Side-chain preferences of an antibody Fv against a Flavobacteriales plasmid stabilization protein

A site that mixes exposed aromatic rings with charged side chains poses a problem of fit: a binder has to cover the nonpolar surface without stranding the polar groups beside it away from water. The target here, a plasmid stabilization system protein from Flavobacteriales, presented such a mixture across helices, strands and loops. A ranked series of antibody Fv mutants was modelled against it, each made from the running best and compared with it. All structures and binding outcomes came from prediction, and none was measured.

Target sequence: MSYNVVYHTQVKNDVLRAKGWYKTKQSGLEKHFSAAVTDTIKALISNPFLFEVKYKTVRTAYTAVFPYAVHYHVNEETKTITVLGVFHTALSPENWLKRQ

Starting Fv: VH: QVQLVQSGAEVKKPGSSVKVSCKASGGRSNAYAISWVRQAPGQGLEYLGWILLLWGNTKYNEKFKGRVTITADKSTSTAYMELSSLRSEDTAVYYCARSDRYVSGGGGLLAYWGQGTMVTVSS VL: DVVMTQSPLSLPVTLGQPASISCRSSQSLQDGFGVDLLYWFQQRPGQSPRRLIYKASNRASGVPDRFSGSGSGTDFTLKISRVEAEDVGVYYCMQSIPGSFTFGQGTKLEIK

Predicted structure:
Amino acid sequence: MSYNVVYHTQVKNDVLRAKGWYKTKQSGLEKHFSAAVTDTIKALISNPFLFEVKYKTVRTAYTAVFPYAVHYHVNEETKTITVLGVFHTALSPENWLKRQ
Amino acid sequence: QVQLVQSGAEVKKPGSSVKVSCKASGGRSNAYAISWVRQAPGQGLEYLGWILLLWGNTKYNEKFKGRVTITADKSTSTAYMELSSLRSEDTAVYYCARSDRYVSGGGGLLAYWGQGTMVTVSS
Amino acid sequence: DVVMTQSPLSLPVTLGQPASISCRSSQSLQDGFGVDLLYWFQQRPGQSPRRLIYKASNRASGVPDRFSGSGSGTDFTLKISRVEAEDVGVYYCMQSIPGSFTFGQGTKLEIK
């Protein structure tokens, strides 16, 4: 089964913000962060139910090495994964809930 | 249960290469990182690099850049670490370790460890 | 490069007594969200390392509650409230900024 992926308008900014921080720590680390997010998205396309529901209908997929999670919703009727955000795992829930 | 099984001990001459394998089993998916860490006899732990098993993205310790190559075969859930231009100082136990991606709070690095592979470099 | 310095390097302890191991980093391990990227590992004689503590204070699954981690920024501590015979081994701290992991020198815990 193949799922389409759509992104909340703020996801690009989520990723850019995190990349900026990692670039200050080591040149090139921001590219590894992007790769980890991409790896997570590809895992979700392969199995959208790999990660459990965290709140409401939203699932959280943790990246392999970085302390960030992809927050997403699955619509089984339309075969669509909606990526709501890419958030640091320490970020307060108030910030996630605004993306509904 | 998650298990990491490494290839057997190796004896190598200076200037040659060694390739150590690490087969992961018992996990729910291949969506994790394999890291490589070594330990010279009587010494501490030293990081070499990691690979995202599913897609092959790598990050190396700059100290070893140019000598270490980490690869993966996702169809067999196996990671490989190859170290070239071996020196006597490369004599060590080489470990693979796996992240735990399902732990709340951003993944558990180095959650599961292989048994280690002794690599001896002598003339 | 982040340098991790442990003290003491050798720690003889009487069974049943507490033990404390210090780890200091050359720069703050706190990321922009206040998470301390610091891990503790135990290596028993002849065995592979085992993760004890992640993100400074969180016990890994299966680790007894006599182990606790504390500290923030540059100064971190691993405590064992009552040392048992199976606690013999070498303890390592590790900073976990992805792509640049570095370990402390290790602290050898022995029963005297």

Residues are numbered sequentially along each chain, without an antibody numbering scheme. Binder residues are marked heavy or light, and unmarked residues belong to the target.

Heavy R101->I, in CDR-H3, was predicted to destabilize the complex severely. The arginine had formed a salt bridge with D39, hydrogen bonded to T40 and the Y62 backbone, and rested against Y62, T63 and A64. An isoleucine side chain cannot supply those polar bonds, but the mutant could not be placed reliably on the target, so the cause remained uncertain. The starting design stayed the running best.

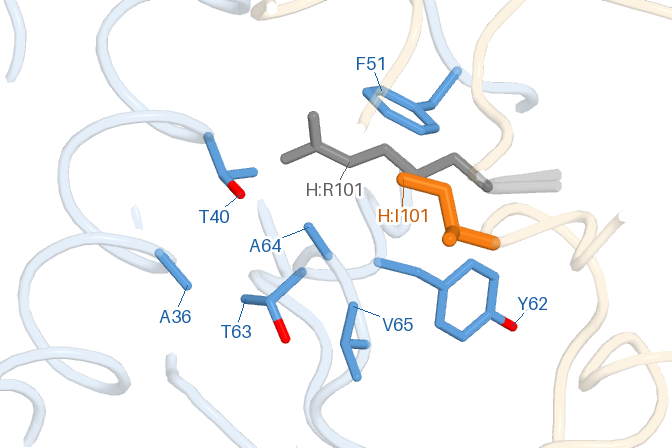
Heavy R101->I, with the old side chain gray, the new one orange and target residues, including T40, Y62, T63 and A64, blue. Here and below, any dashes link polar atoms that lie close in one sampled model; the text follows the consensus of the predictions, so the two can differ.

Heavy W55->S, in CDR-H2, came out ahead in the prediction and became the running best. Tryptophan had lain against the charged helix residues D39 and K42, whereas serine hydrogen bonded to D39. Heavy L52 gained contact with A35, and heavy R101 lost its salt bridge to D39. A small hydroxyl plausibly suited the carboxylate better than a bulky ring did, even at the cost of that ion pair.

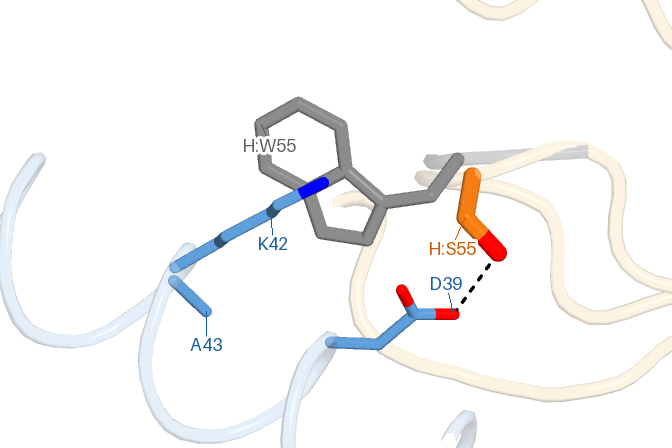
Heavy W55->S beside target D39, K42 and A43.

Light F33->G, in CDR-L1, left the prediction about level and was not kept. The ring had covered H88 and L91, while glycine only grazed H88 and A90, and heavy R101 lost contact with A64. That the whole side chain could go suggested that it contributed little.

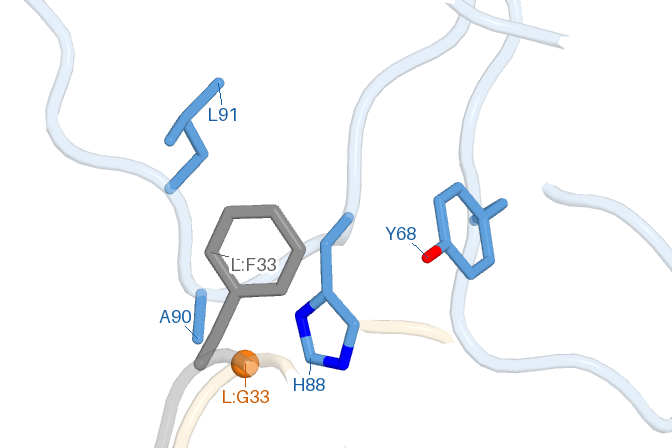
Light F33->G near target H88, A90 and L91.

Heavy R101->I, now made alongside heavy S55, was predicted to stabilize the complex and was carried forward. Isoleucine kept the arginine's contacts with Y62, T63 and A64 and added F51. The backbones of heavy L54 and heavy S55 gained hydrogen bonds to D39, and heavy S104 met Y62. Only heavy W55->S distinguished this mutant from the earlier isoleucine mutant. With D39 engaged by CDR-H2 and the salt bridge already gone, the position was probably free to take a hydrocarbon suited to its aromatic neighbours.

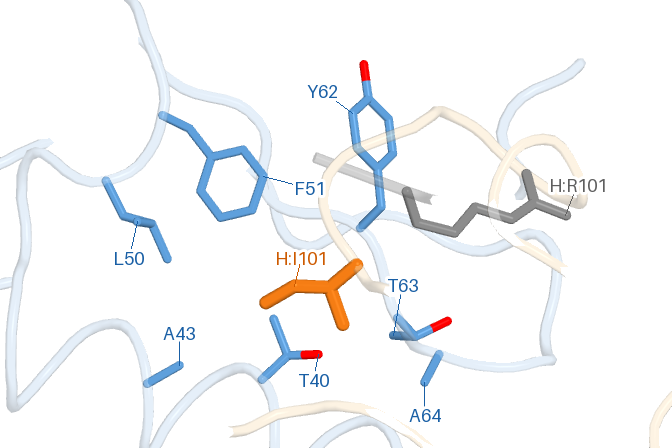
Heavy R101->I among target F51, Y62, T63 and A64.

Light F33->P made no appreciable difference to the predicted complex and was set aside. Proline retained the contact with H88 but not with L91, and light V35 picked up A90. As with glycine, the loop appeared to manage without an aromatic ring.

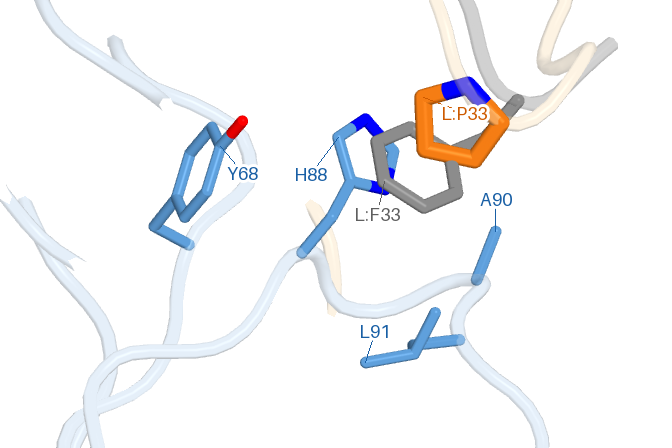
Light F33->P with target H88, A90 and L91.

Heavy I101->L came out behind in the prediction, so isoleucine stayed. Leucine touched the same F51, Y62, T63 and A64 and also reached T40, but heavy S104 lost Y62 and light P98 lost Y22. The local contacts did not explain the decline. Moving the branch point away from the backbone may have altered how the loop sat.

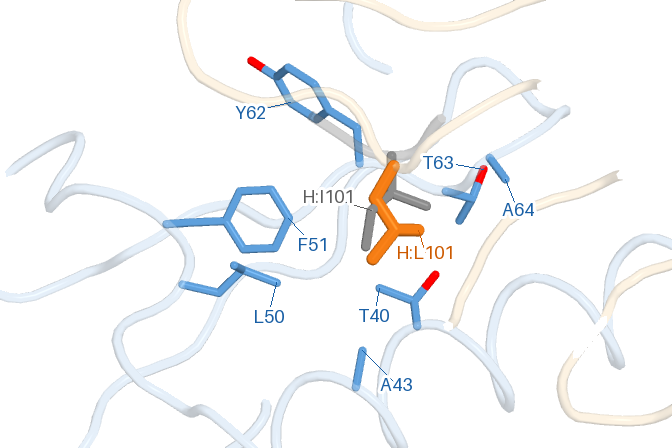
Heavy I101->L among target T40, F51, Y62, T63 and A64.

Heavy S55->R was predicted to destabilize the complex greatly and was rejected. Serine had hydrogen bonded to D39 through both side chain and backbone. Arginine merely leaned on T38 and D39, with its positive charge close to that of K42. Heavy L54 also lost its backbone bond to D39, although heavy I101 gained T40. Repulsion and the broken bonds were likely causes, and the result agreed with the preference for serine over bulky tryptophan.

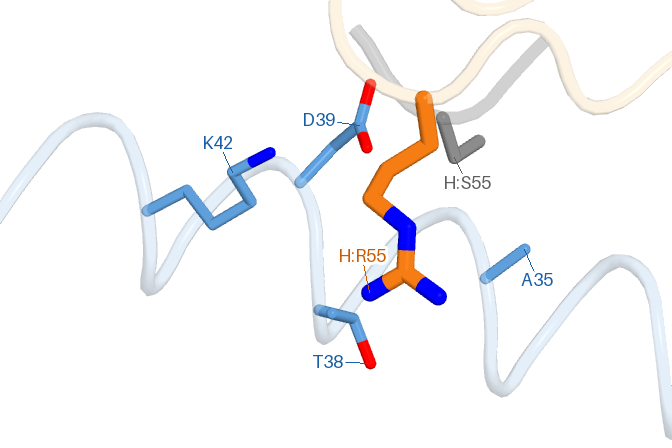
Heavy S55->R beside target T38, D39 and K42.

Heavy A31->G, in CDR-H1, fell behind in the prediction and was dropped. Alanine had made only glancing contact with D39, A43 and A64, and glycine skimmed A43 alone. Heavy L52 gained D39 and heavy L54 gained K42 and A43, but heavy R28 lost its hydrogen bond to the L50 backbone. Because glycine loosens a backbone, the methyl group may have mattered mainly for loop shape.

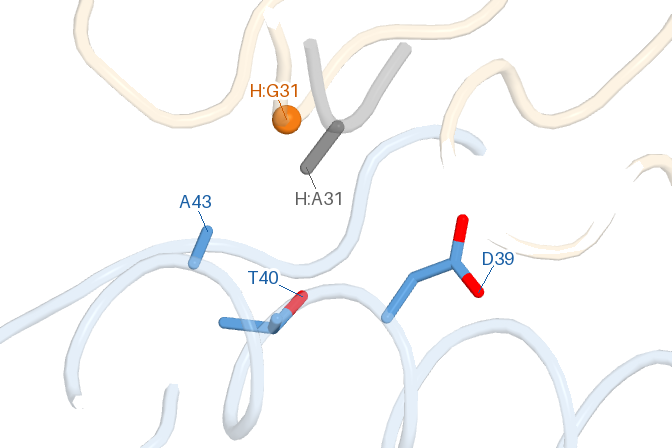
Heavy A31->G near target D39, T40 and A43.

Heavy L54->Q, in CDR-H2, came out far behind in the prediction, and leucine was retained. Leucine had lain against D39 while its backbone hydrogen bonded to that residue, whereas glutamine contacted K42 instead. Heavy L52 gained D39, but heavy R28 lost its bond to the L50 backbone and light P98 lost Y22. The flexible polar side chain seemed to seat this loop less well on the helix, with effects across the interface.

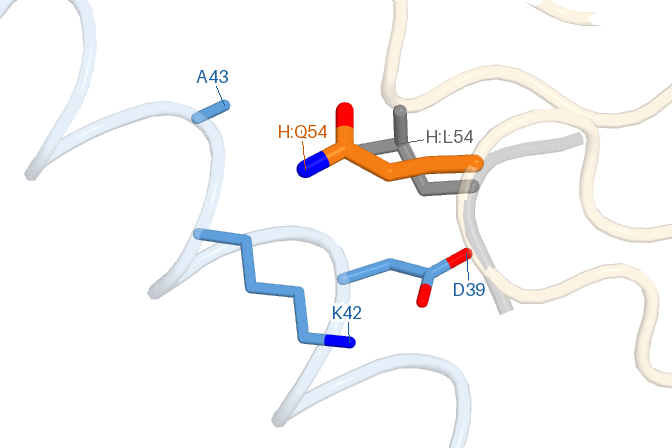
Heavy L54->Q with target D39, K42 and A43.

Light P98->L, in CDR-L3, was predicted to stabilize the complex and entered the running best. Proline had sat against Y22, V65 and F66, while leucine reached K25 and L29. Light K55 gained a hydrogen bond to T89, and heavy S104 lost its packing against Y62. The longer nonpolar side chain probably benefited from meeting L29 and the hydrocarbon stem of K25, since even a charged residue can offer nonpolar surface.

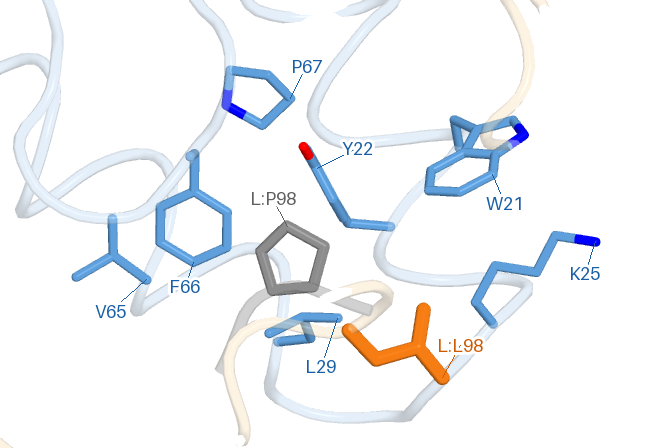
Light P98->L among target Y22, K25, L29, V65 and F66.

Light G32->W, in CDR-L1, was roughly neutral in the prediction and was not adopted. Glycine had only brushed W21, whereas tryptophan spread over R17, A18 and W21 and hydrogen bonded to Y68. Light F33 gained A90, but heavy N57 lost its packing against H32 and light K55 its bond to T89. These losses may have offset the added surface.

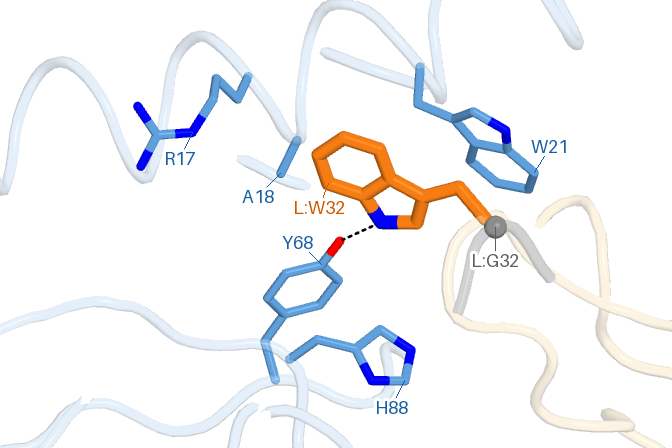
Light G32->W beside target R17, A18, W21 and Y68.

Heavy V103->P, in CDR-H3, came out ahead in the prediction and was carried forward. Valine had scarcely reached Y62, but proline rested on F51 and its backbone hydrogen bonded to K54 and T60. The backbone pairing with Y62 passed from heavy I101 to heavy Y102, which gave up F51. Heavy I101 exchanged A64 for L50, and heavy S99 took up A64. Proline restricts backbone rotation and may have favored a loop shape that fitted along the target strand.

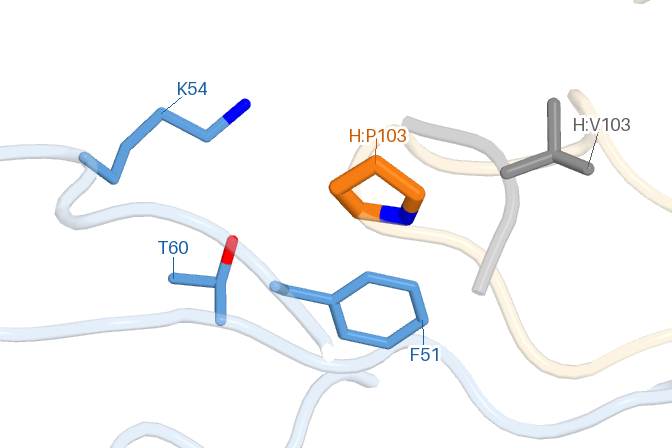
Heavy V103->P near target F51, K54 and T60, with the old binder laid onto the new pose.

With heavy S104->Y, the prediction was essentially unchanged, and serine stayed. Both residues made only marginal contact with K54 and Y62, and no contacts changed elsewhere. The added ring apparently found little surface to cover.

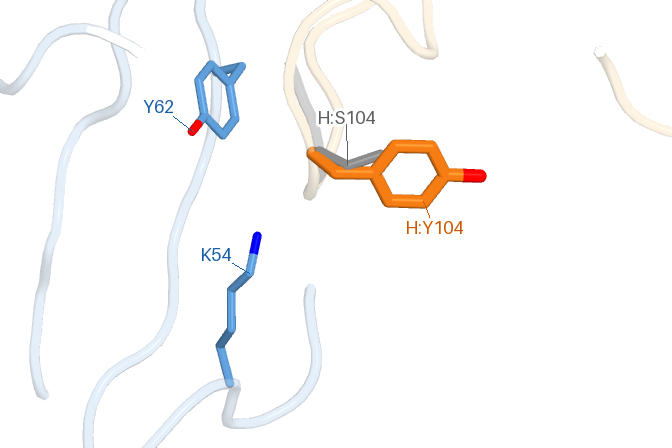
Heavy S104->Y beside target K54 and Y62.

Heavy S99->E, at the base of CDR-H3, finished about even with the running best in the prediction and was not kept. Glutamate preserved the A64 contact and added a hydrogen bond to the V65 backbone. Heavy I101 regained its backbone pairing with Y62, heavy Y102 regained F51, and heavy P103 packed against T60. In CDR-H2, however, heavy W50 lost F66, heavy L54 its bond to D39 and heavy N57 its packing against H32. Gains in one loop seemed to cancel losses in the other.

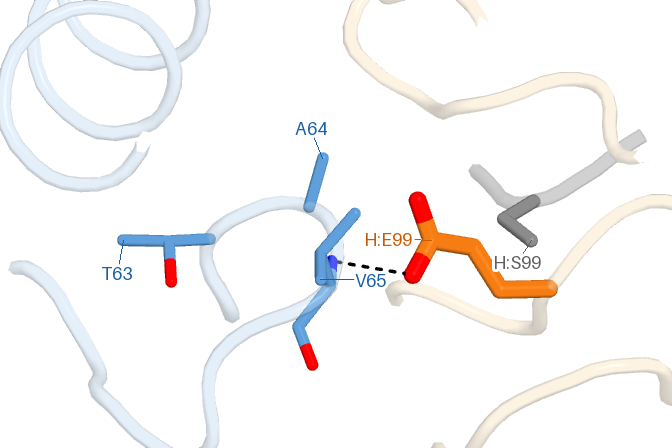
Heavy S99->E with target T63, A64 and V65.

Heavy S99->L was predicted to destabilize the complex and was discarded. Leucine contacted V65 in place of A64, while heavy W50 lost F66 and heavy I101 lost T40 and L50. A larger side chain here may have disturbed its neighbours, and leucine, unlike glutamate, offered no hydrogen bond in return.

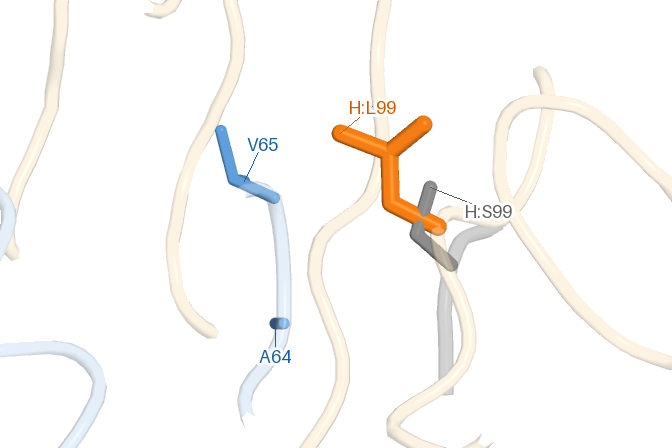
Heavy S99->L near target A64 and V65.

Light F33->P, repeated on the current running best, again left the prediction level and was not retained. Phenylalanine had rested on H88, whereas proline only skirted A90. Light D31 gained a backbone hydrogen bond to H88 but lost W21, and light V35 lost H88. This loop seemed able to trade contacts at little cost.

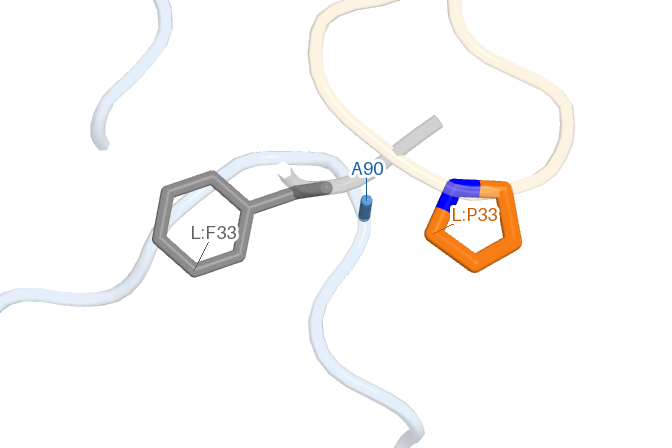
Light F33->P near target A90, with the old binder laid onto the new pose.

Heavy L52->V, in CDR-H2, came out far behind in the prediction and was rejected. Leucine had covered A35 and A36, while the shorter valine met D39 instead. The backbones of heavy L54 and heavy S55 lost their bonds to D39, and heavy W50 lost F66. New contacts from heavy S29 to L50 and light I97 to W21 did not compensate. Leucine's reach to the small alanines probably helped hold the loop in position to bond with D39.

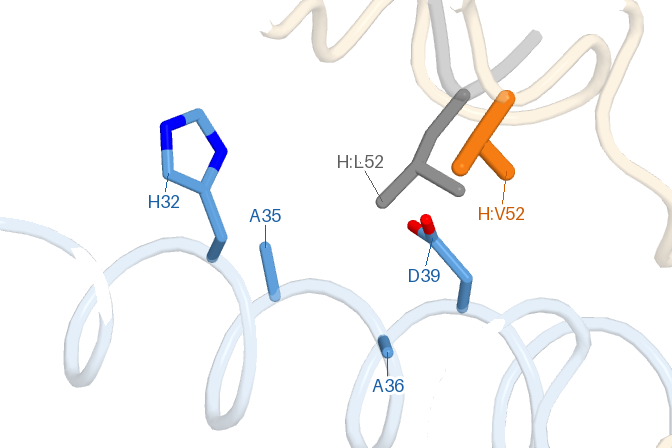
Heavy L52->V among target H32, A35, A36 and D39.

The best design overall carried heavy W55->S, heavy R101->I, heavy V103->P and light P98->L. It came out far ahead of the start in the prediction, and its interface was modelled with confidence.

Final Fv: VH: QVQLVQSGAEVKKPGSSVKVSCKASGGRSNAYAISWVRQAPGQGLEYLGWILLLSGNTKYNEKFKGRVTITADKSTSTAYMELSSLRSEDTAVYYCARSDIYPSGGGGLLAYWGQGTMVTVSS VL: DVVMTQSPLSLPVTLGQPASISCRSSQSLQDGFGVDLLYWFQQRPGQSPRRLIYKASNRASGVPDRFSGSGSGTDFTLKISRVEAEDVGVYYCMQSILGSFTFGQGTKLEIK

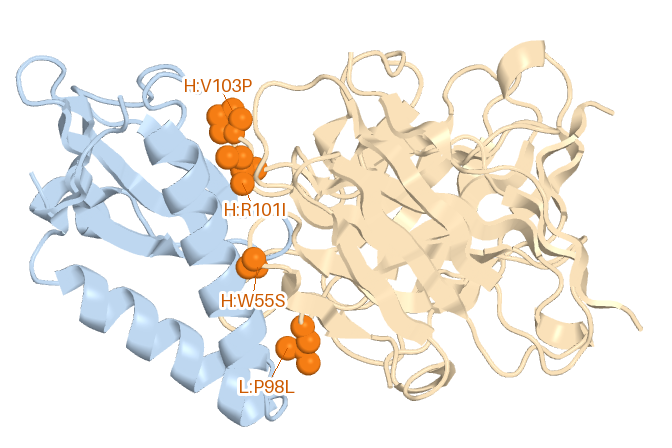
The whole final complex, with the target pale blue, the binder pale orange and the side chains that differ from the start as orange spheres.

The predictions favored a binder that seated CDR-H2 closely on the target helix around D39. This called for leucine at heavy 52 over A35 and A36, leucine at heavy 54, and a small hydrogen-bonding serine at heavy 55. With that serine present, they favored a nonpolar, beta-branched isoleucine at heavy 101 against L50, F51 and Y62, followed by proline at heavy 103, with the CDR-H3 backbone bonded to the target strand. Leucine was preferred at light 98, where it ultimately met W21, K25 and L29. Heavy W50 and light D31 also lay in the modelled interface, but were never varied.

Light 32, light 33 and heavy 104 tolerated large changes in size without predicted gain, and heavy 99 accepted serine or glutamate. The predictions disfavored glycine at heavy 31 and leucine at heavy 99 or heavy 101. They weighed most strongly against a shorter side chain at heavy 52, polar glutamine at heavy 54, a bulky positive residue at heavy 55 beside K42, and isoleucine at heavy 101 while heavy 55 was still tryptophan.